# Helical minibinder variants against a *Haliea* outer membrane protein

Target, an outer membrane protein from *Haliea* (possibly one domain of it): MKNASIIKRSALVLAILGQAHIANAEDWTGSVALGLGSKELDSRLWQRADEQDSISLIADIGKASWPVSIAVDLHGTGIDKSDSADPYEGYTAELHLGVRRAWDIGGSGFQFYAGGGLAFGYAETKFGANPELSGDGRGTGYWAGLGLRYRINQQFSVGTDFRYADFNIKHIDDSDTSGSRQFSITATYHW
Starting binder, a 65-residue minibinder: LLERVRERLSVAETLAAIFETFHRVFREYFASKDGDGSPGSVIRFVARFLAELVDELERRVERAQ

Modelled complex:
Amino acid sequence: MKNASIIKRSALVLAILGQAHIANAEDWTGSVALGLGSKELDSRLWQRADEQDSISLIADIGKASWPVSIAVDLHGTGIDKSDSADPYEGYTAELHLGVRRAWDIGGSGFQFYAGGGLAFGYAETKFGANPELSGDGRGTGYWAGLGLRYRINQQFSVGTDFRYADFNIKHIDDSDTSGSRQFSITATYHW
Amino acid sequence: LLERVRERLSVAETLAAIFETFHRVFREYFASKDGDGSPGSVIRFVARFLAELVDELERRVERAQ
Repeated sequence: MKNASIIKRSALVLAILGQAHIANAEDWTGSVALGLGSKELDSRLWQRADEQDSISLIADIGKASWPVSIAVDLHGTGIDKSDSADPYEGYTAELHLGVRRAWDIGGSGFQFYAGGGLAFGYAETKFGANPELSGDGRGTGYWAGLGLRYRINQQFSVGTDFRYADFNIKHIDDSDTSGSRQFSITATYHW
Repeated sequence: LLERVRERLSVAETLAAIFETFHRVFREYFASKDGDGSPGSVIRFVARFLAELVDELERRVERAQ
């Protein structure tokens, strides 16, 4: 359970995921990014929890000959004011599956990318003073995203990711869909 | 483990393990006092997620035999 053991296991998982998806062909490519940012959600459904901090893991798998890569992205967001005089919290966890394509911008080191697909998620809110506004639910929907990144070297990039997702949440409120916008700064490892 | 995951688990089962583990570990991170978004806490979260994913994949591979 110590940090060194966690780091060793973490490196093993990244190698496993890369190999499993690439099937050990040298013409396979991939990347994984860590994103940090914020997410804006619909205030009508989320009330005070409509702006949340985000952590994302953004992965691409494919071949150089493919017109797009396969996108497997994980997003966690939350806000926790449970220690305040008017306590509340909000939380989401989402899986984004789909395709993504990147374009190099004129040999500048910059890349633009765009993608979209299906989204699966879980959402939760809690309001201490207004328990009737609290709820949780699971949903499905779609996502679309774009980003700009700069290739620092052959293995690393830094950049930004802008993302939209729209969910139908069956158990919280079936009168409205829940749309969201997310902005992140990213660091990407490429292989 | 990689060969056993590829041999014993479908793509759908693997994605489910990934998302369910992410959901659980992120919820624990969000609920903890360490979950303040600092660079150190984020690195610890990512490391914890990956370690837990290895454990979950091992469990699912063993059940699939």

## The site and the starting interface

Every structure and every binding outcome below was computed; nothing was measured in the laboratory.

The target site combines a helix (R9 to Q19) with a broad sheet surface running through L34, L36, I55, L57, L74 to G78 and Y91 to L97. Most of it is greasy, with polar or charged points at R9, Y91, E124 and R138.

The binder has three helices. In the starting model, helix 2 supplied most of the contacts: L15, I18, F19, F22, F26 and F30 lay along the sheet, H23 hydrogen-bonded to target Y91, and R27 formed a salt bridge with target E124. Helix 3 added V42, F45 and F49 against the sheet, and D55 paired with target R9. This design was the first current lead.

## L15R/R27V

Both changes fell on helix 2. L15 had packed on target L97, while R27 had packed on Y91 and bridged to E124. Once L15R/R27V was made, the binder was predicted to grip the target much more loosely than the current lead did, and the lead stood. Neither new side chain had a confidently modelled position at the interface. A likely reason is that arginine put a charge against greasy L97 while valine gave up the charge facing E124, but the two effects were not separated.

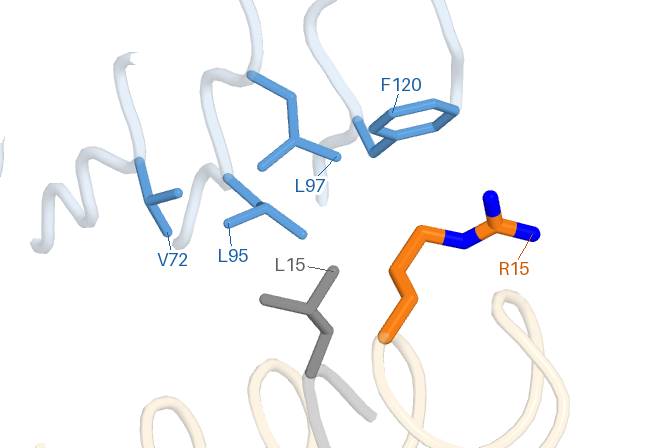
Close-up of L15R, with the old side chain in gray, the new one in orange and target residues V72, L95, L97 and F120 in blue. Each close-up shows one of several predicted models, with close polar atoms joined by dashes; the text counts only contacts that most of the models share.

## V42L

V42, on helix 3, had sat against target L34, L36 and I55. Within the binder, the V42L change was predicted to lower affinity for the target sharply, so it was not kept. The model gave no dependable placement for L42. Both residues are hydrophobic, so polarity cannot be the cause; the larger leucine probably did not fit the space that valine had filled.

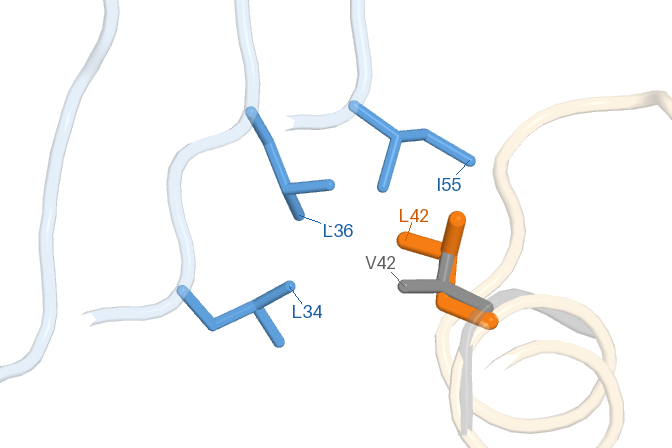
Close-up of V42L, laid onto the earlier design's pose, with target residues L34, L36 and I55.

## A51E

A51, on helix 3, had made only marginal contact with target R9. The A51E form of the binder was predicted to grip the target more tightly, and it became the current lead. E51 showed no lasting contact of its own, so the contacts do not explain the gain. A negative charge in the neighborhood of positive R9 may have helped.

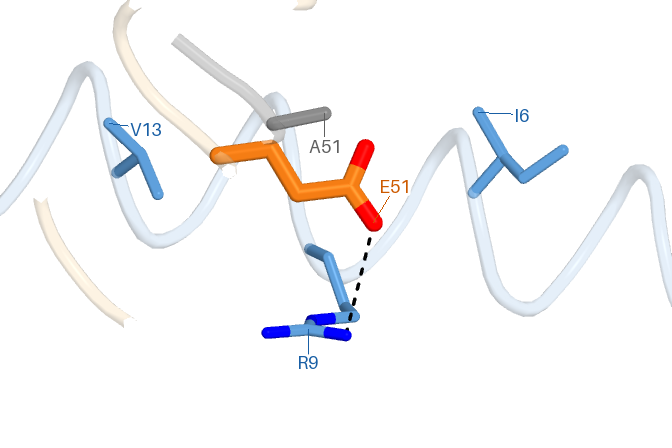
Close-up of A51E, with target residues I6, R9 and V13.

## L50I

L50, on helix 3, had packed on target V13 and L14, both on the target's helix. Carrying L50I, the binder was predicted to underperform the current lead, which stayed in place. I50 still touched V13 but exchanged L14 for S10, and binder L2 gained a contact with Q19. Since the two side chains are equally greasy, the difference in shape is the likelier reason.

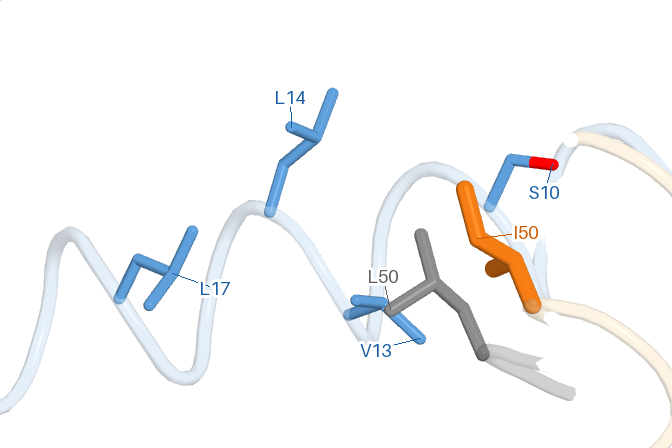
Close-up of L50I, with target residues S10, V13, L14 and L17.

## F26Y/R27P

These neighbors sit in the middle of helix 2. F26 had packed on target I55, G76, T77 and Y91; R27 had packed on Y91 and bridged to E124. Once F26Y/R27P was made, the binder was predicted to hold the target far more loosely than the current lead did, and the pair was dropped. Neither residue could be placed with confidence. Proline tends to break helices, which makes it a plausible cause, though the tyrosine was never tested apart from it.

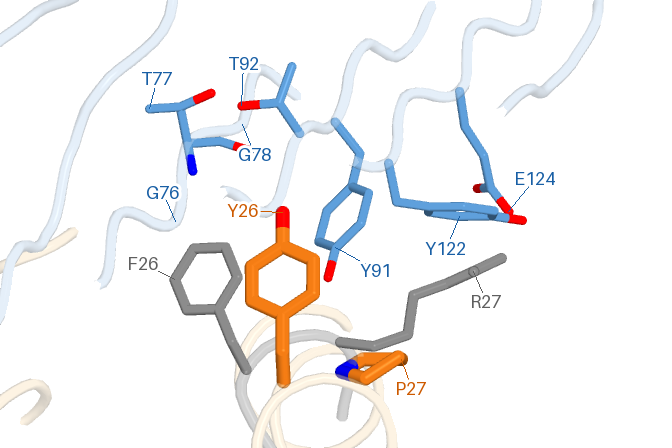
Close-up of F26Y/R27P, laid onto the earlier design's pose, with target residues G76, T77, G78, Y91, T92, Y122 and E124.

## V54L

V54, on helix 3, had touched target V13. Within the binder, the V54L change was predicted to leave affinity for the target about the same, and the lead was unchanged. L54 kept the V13 contact, and R27 gained a hydrogen bond to Y122. One greasy side chain had replaced another at a spot that apparently had room for it.

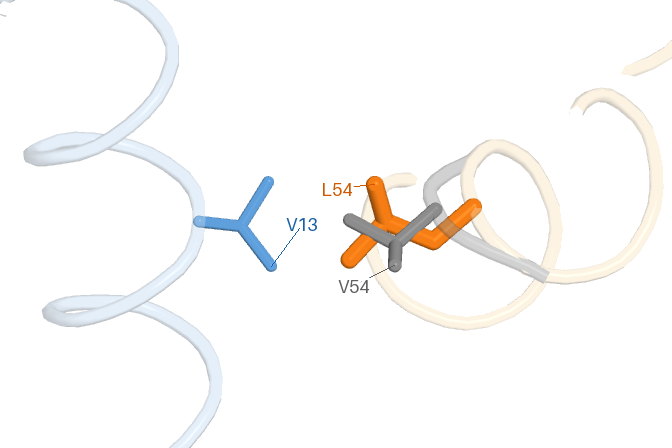
Close-up of V54L, with target residue V13.

## F19R/R27K

F19, on helix 2, had packed on target A93, E94 and L95, with R27 again on Y91 and E124. The F19R/R27K form of the binder was predicted to grip the target much less tightly, and it was set aside. The model found no reliable position for either residue. Lysine keeps the positive charge of arginine, so the loss of the F19 aromatic ring is the stronger suspect, but this pairing cannot prove it.

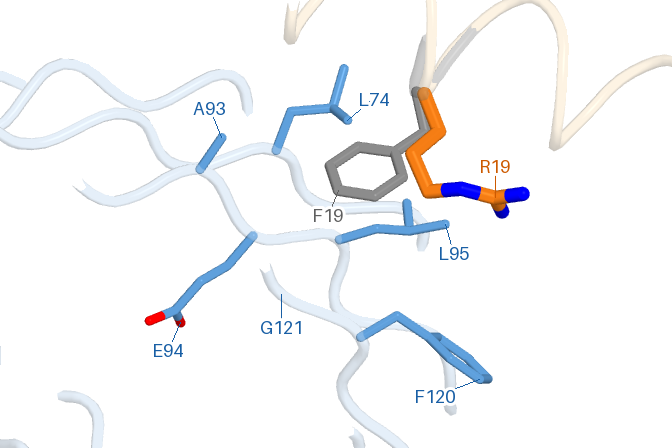
Close-up of F19R, laid onto the earlier design's pose, with target residues L74, A93, E94, L95, F120 and G121.

## H23L/L50M

H23, on helix 2, had packed on target Y91, A93 and Y122 and hydrogen-bonded to Y91 through both its side chain and its backbone. L50 had packed on V13 and L14. With H23L/L50M in place, the binder was predicted to fall behind the current lead, which was retained. L23 kept only Y122, and M50 kept only V13. R27 gained hydrogen bonds to Y91 and Y122, while F26 lost I55. Leucine's side chain cannot hydrogen-bond, which may account for part of the loss; the share due to L50M is unknown.

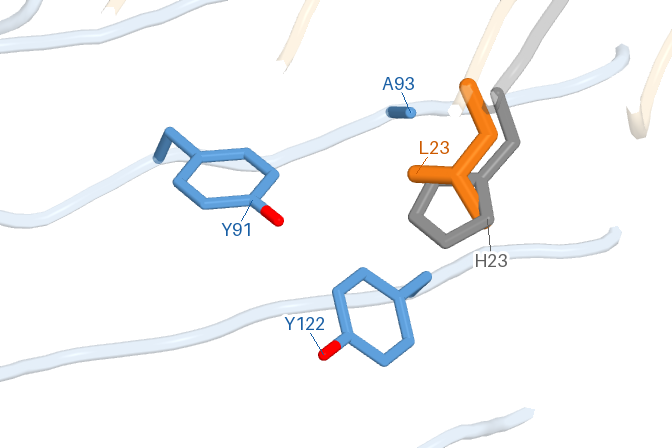
Close-up of H23L, with target residues Y91, A93 and Y122.

## A16D/V54L

A16, on helix 2, had no steady contact with the target, and V54 had touched V13. Once A16D/V54L was made, the binder was predicted to grip the target about as tightly as the current lead did, so the lead was not replaced. D16 also made no steady contact, and L54 stayed on V13. V54L alone had also been neutral, which suggests that the added charge at 16 was tolerated because it lay clear of the target.

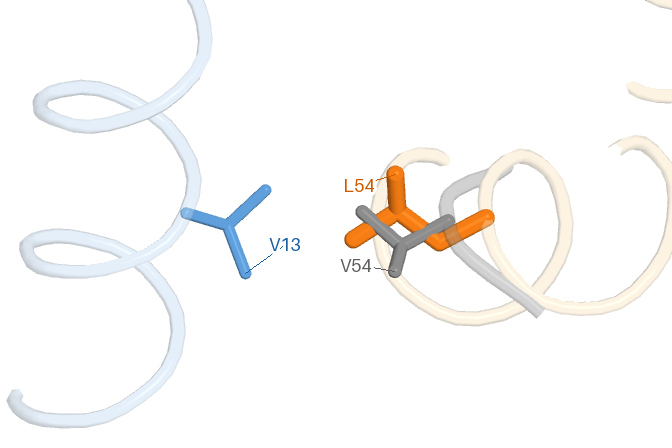
Close-up of V54L in the A16D/V54L variant, with target residue V13.

## L15M

L15 had packed on target L97. Within the binder, the L15M change was predicted not to alter affinity for the target appreciably, and the lead stayed as it was. M15 held L97 and added V72. Methionine is also hydrophobic and of similar size, which fits the small effect.

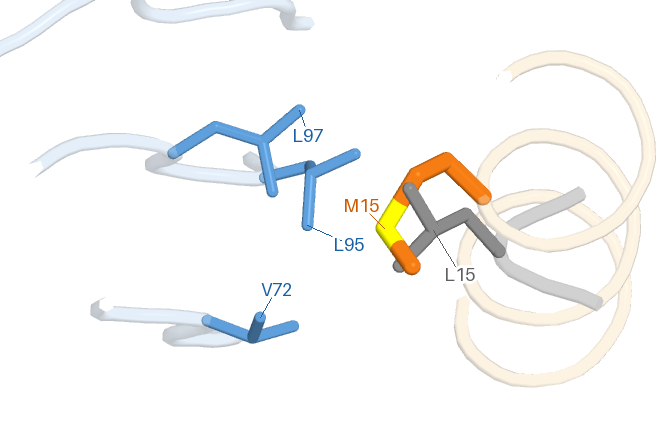
Close-up of L15M, with target residues V72, L95 and L97.

## F30S

F30, toward the end of helix 2, had packed on target G78, I79, D80 and Y91. The F30S form of the binder was predicted to grip the target far less tightly, and it was rejected. S30 had no trustworthy modelled position. Serine is small and polar, so it probably could not replace the surface that the phenylalanine ring had covered.

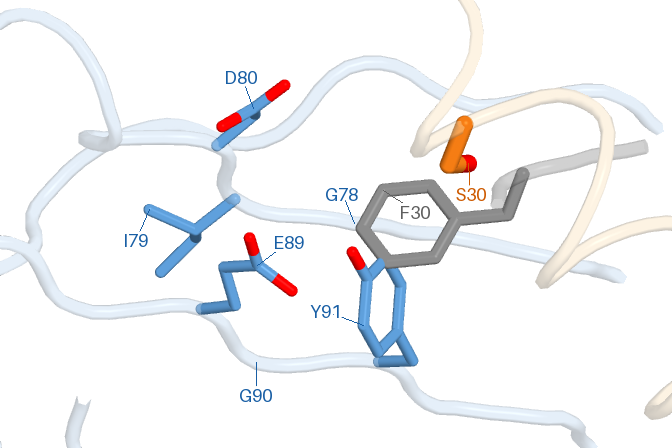
Close-up of F30S, with target residues G78, I79, D80, E89, G90 and Y91.

## A31H/A47E

A31, on helix 2, had no steady contact with the target, and A47, on helix 3, had only grazed S10. Carrying A31H/A47E, the binder was predicted to outperform the current lead and took its place. H31 came close to E89 and Y91, and E47 packed on I6. F30 gained E89, while H23 lost its backbone hydrogen bond to Y91 and F26 lost I55. Larger side chains reaching target surface that alanine had left open may be the reason, but the gain belongs to the pair.

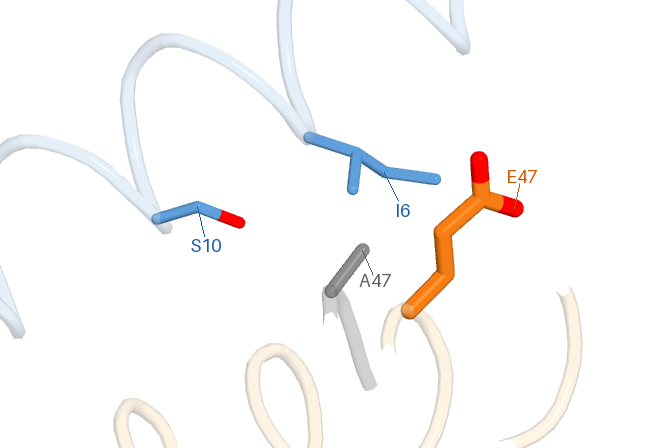
Close-up of A47E, with target residues I6 and S10.

## F22M/F26W

F22 had packed on target L74, H75 and G76, and F26 on G76, T77 and Y91. Once F22M/F26W was made, the binder was predicted to grip the target much more loosely than the current lead did, and the lead was kept. M22 held L74 and picked up A93. W26 packed on I55, G76 and T77 and hydrogen-bonded to the backbone of T77 and T92. H23 lost its hydrogen bond to Y91. With so many contacts still present, the modelled contacts do not account for so large a drop.

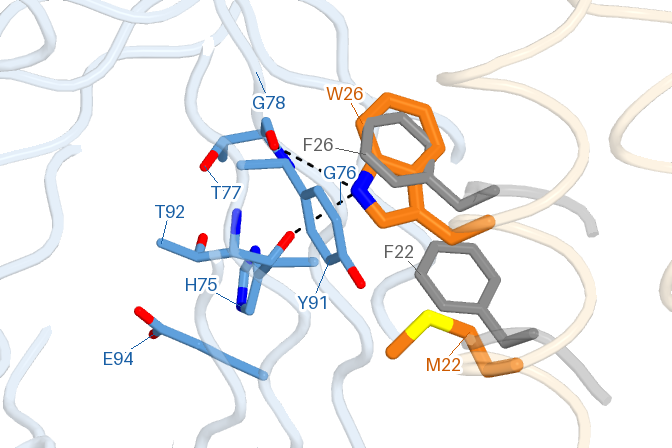
Close-up of F22M/F26W, with target residues H75, G76, T77, G78, Y91, T92 and E94.

## R6V/R27E

R6, on helix 1, had barely met target A23, and R27 had packed on Y91. Within the binder, the R6V/R27E change was predicted to make little difference to affinity for the target, and it was not carried forward. V6 had no steady contact. E27 packed on Y91 and hydrogen-bonded to it, but sat near E124, which is also negative. H31 gained a hydrogen bond to E89, V54 gained L12, and F19 lost F120. The new bonds may have offset the like charges.

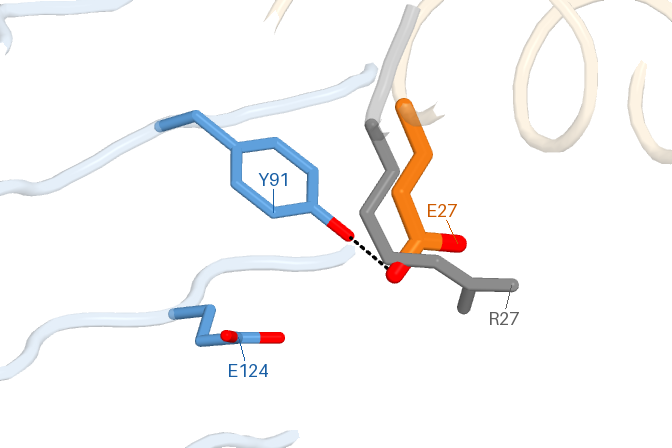
Close-up of R27E, with target residues Y91 and E124.

## T14V/F45R

T14, on helix 2, had no steady contact with the target, while F45, on helix 3, had packed on I55. The T14V/F45R form of the binder was predicted to grip the target more tightly, and it became the current lead. Neither V14 nor R45 made a steady contact. Elsewhere, E20 formed a salt bridge with R138, H23 regained its backbone hydrogen bond to Y91, and F26 returned to I55 while losing G76 and T77; F19 lost F120. The new salt bridge may have contributed, but the contacts do not show which change mattered.

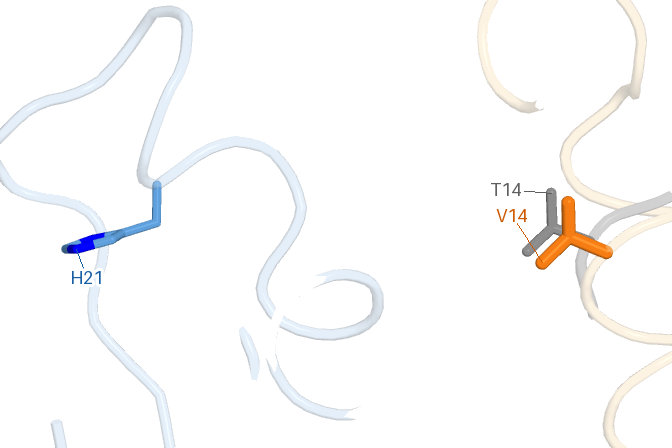
Close-up of T14V, with target residue H21.

## The best design

The T14V/F45R variant was the best overall. It carried T14V, A31H, F45R, A47E and A51E, and was predicted to bind far better than the starting design.

Final binder: LLERVRERLSVAEVLAAIFETFHRVFREYFHSKDGDGSPGSVIRRVERFLEELVDELERRVERAQ

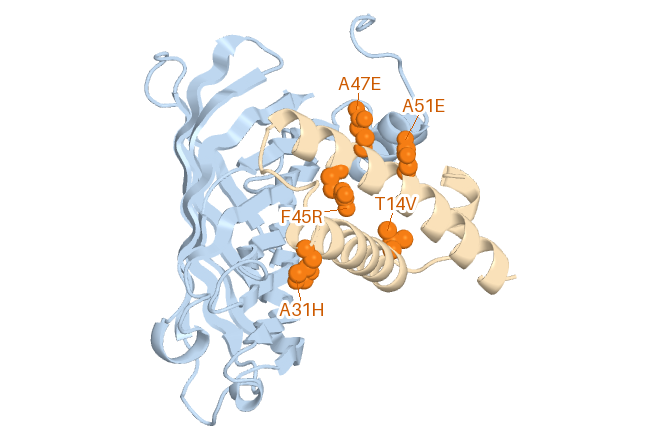
The whole final complex, with the target in pale blue, the binder in pale orange and the side chains that differ from the start as orange spheres.

## What this target wants from a binder

The predictions favored a greasy helix 2 laid along the target's sheet. F30 had the clearest support, since serine alone there was very costly. Phenylalanine also looked best at 19, 22 and 26, although every change at those positions came with another. Position 15 accepted leucine or methionine; arginine appeared only in a poor pair.

On helix 3, position 42 called for valine, as even leucine was costly. Position 50 favored leucine over isoleucine, while 54 took valine or leucine equally well. F45 was dispensable, at least alongside T14V.

Among polar positions, H23 is worth keeping for its bonds to target Y91, though its replacement was tested only with L50M. R27 is less certain: three pairs that replaced it did very badly, yet glutamate paired with R6V was neutral, so its salt bridge to E124 is not shown to be essential. Glutamate at 51 was favored on its own, and histidine at 31 with glutamate at 47 was favored as a pair.

The predictions advise against small or polar replacements for F30, added bulk at V42, and proline within helix 2. Changes at the margins, where the starting side chains touched little, were the ones that brought predicted gains.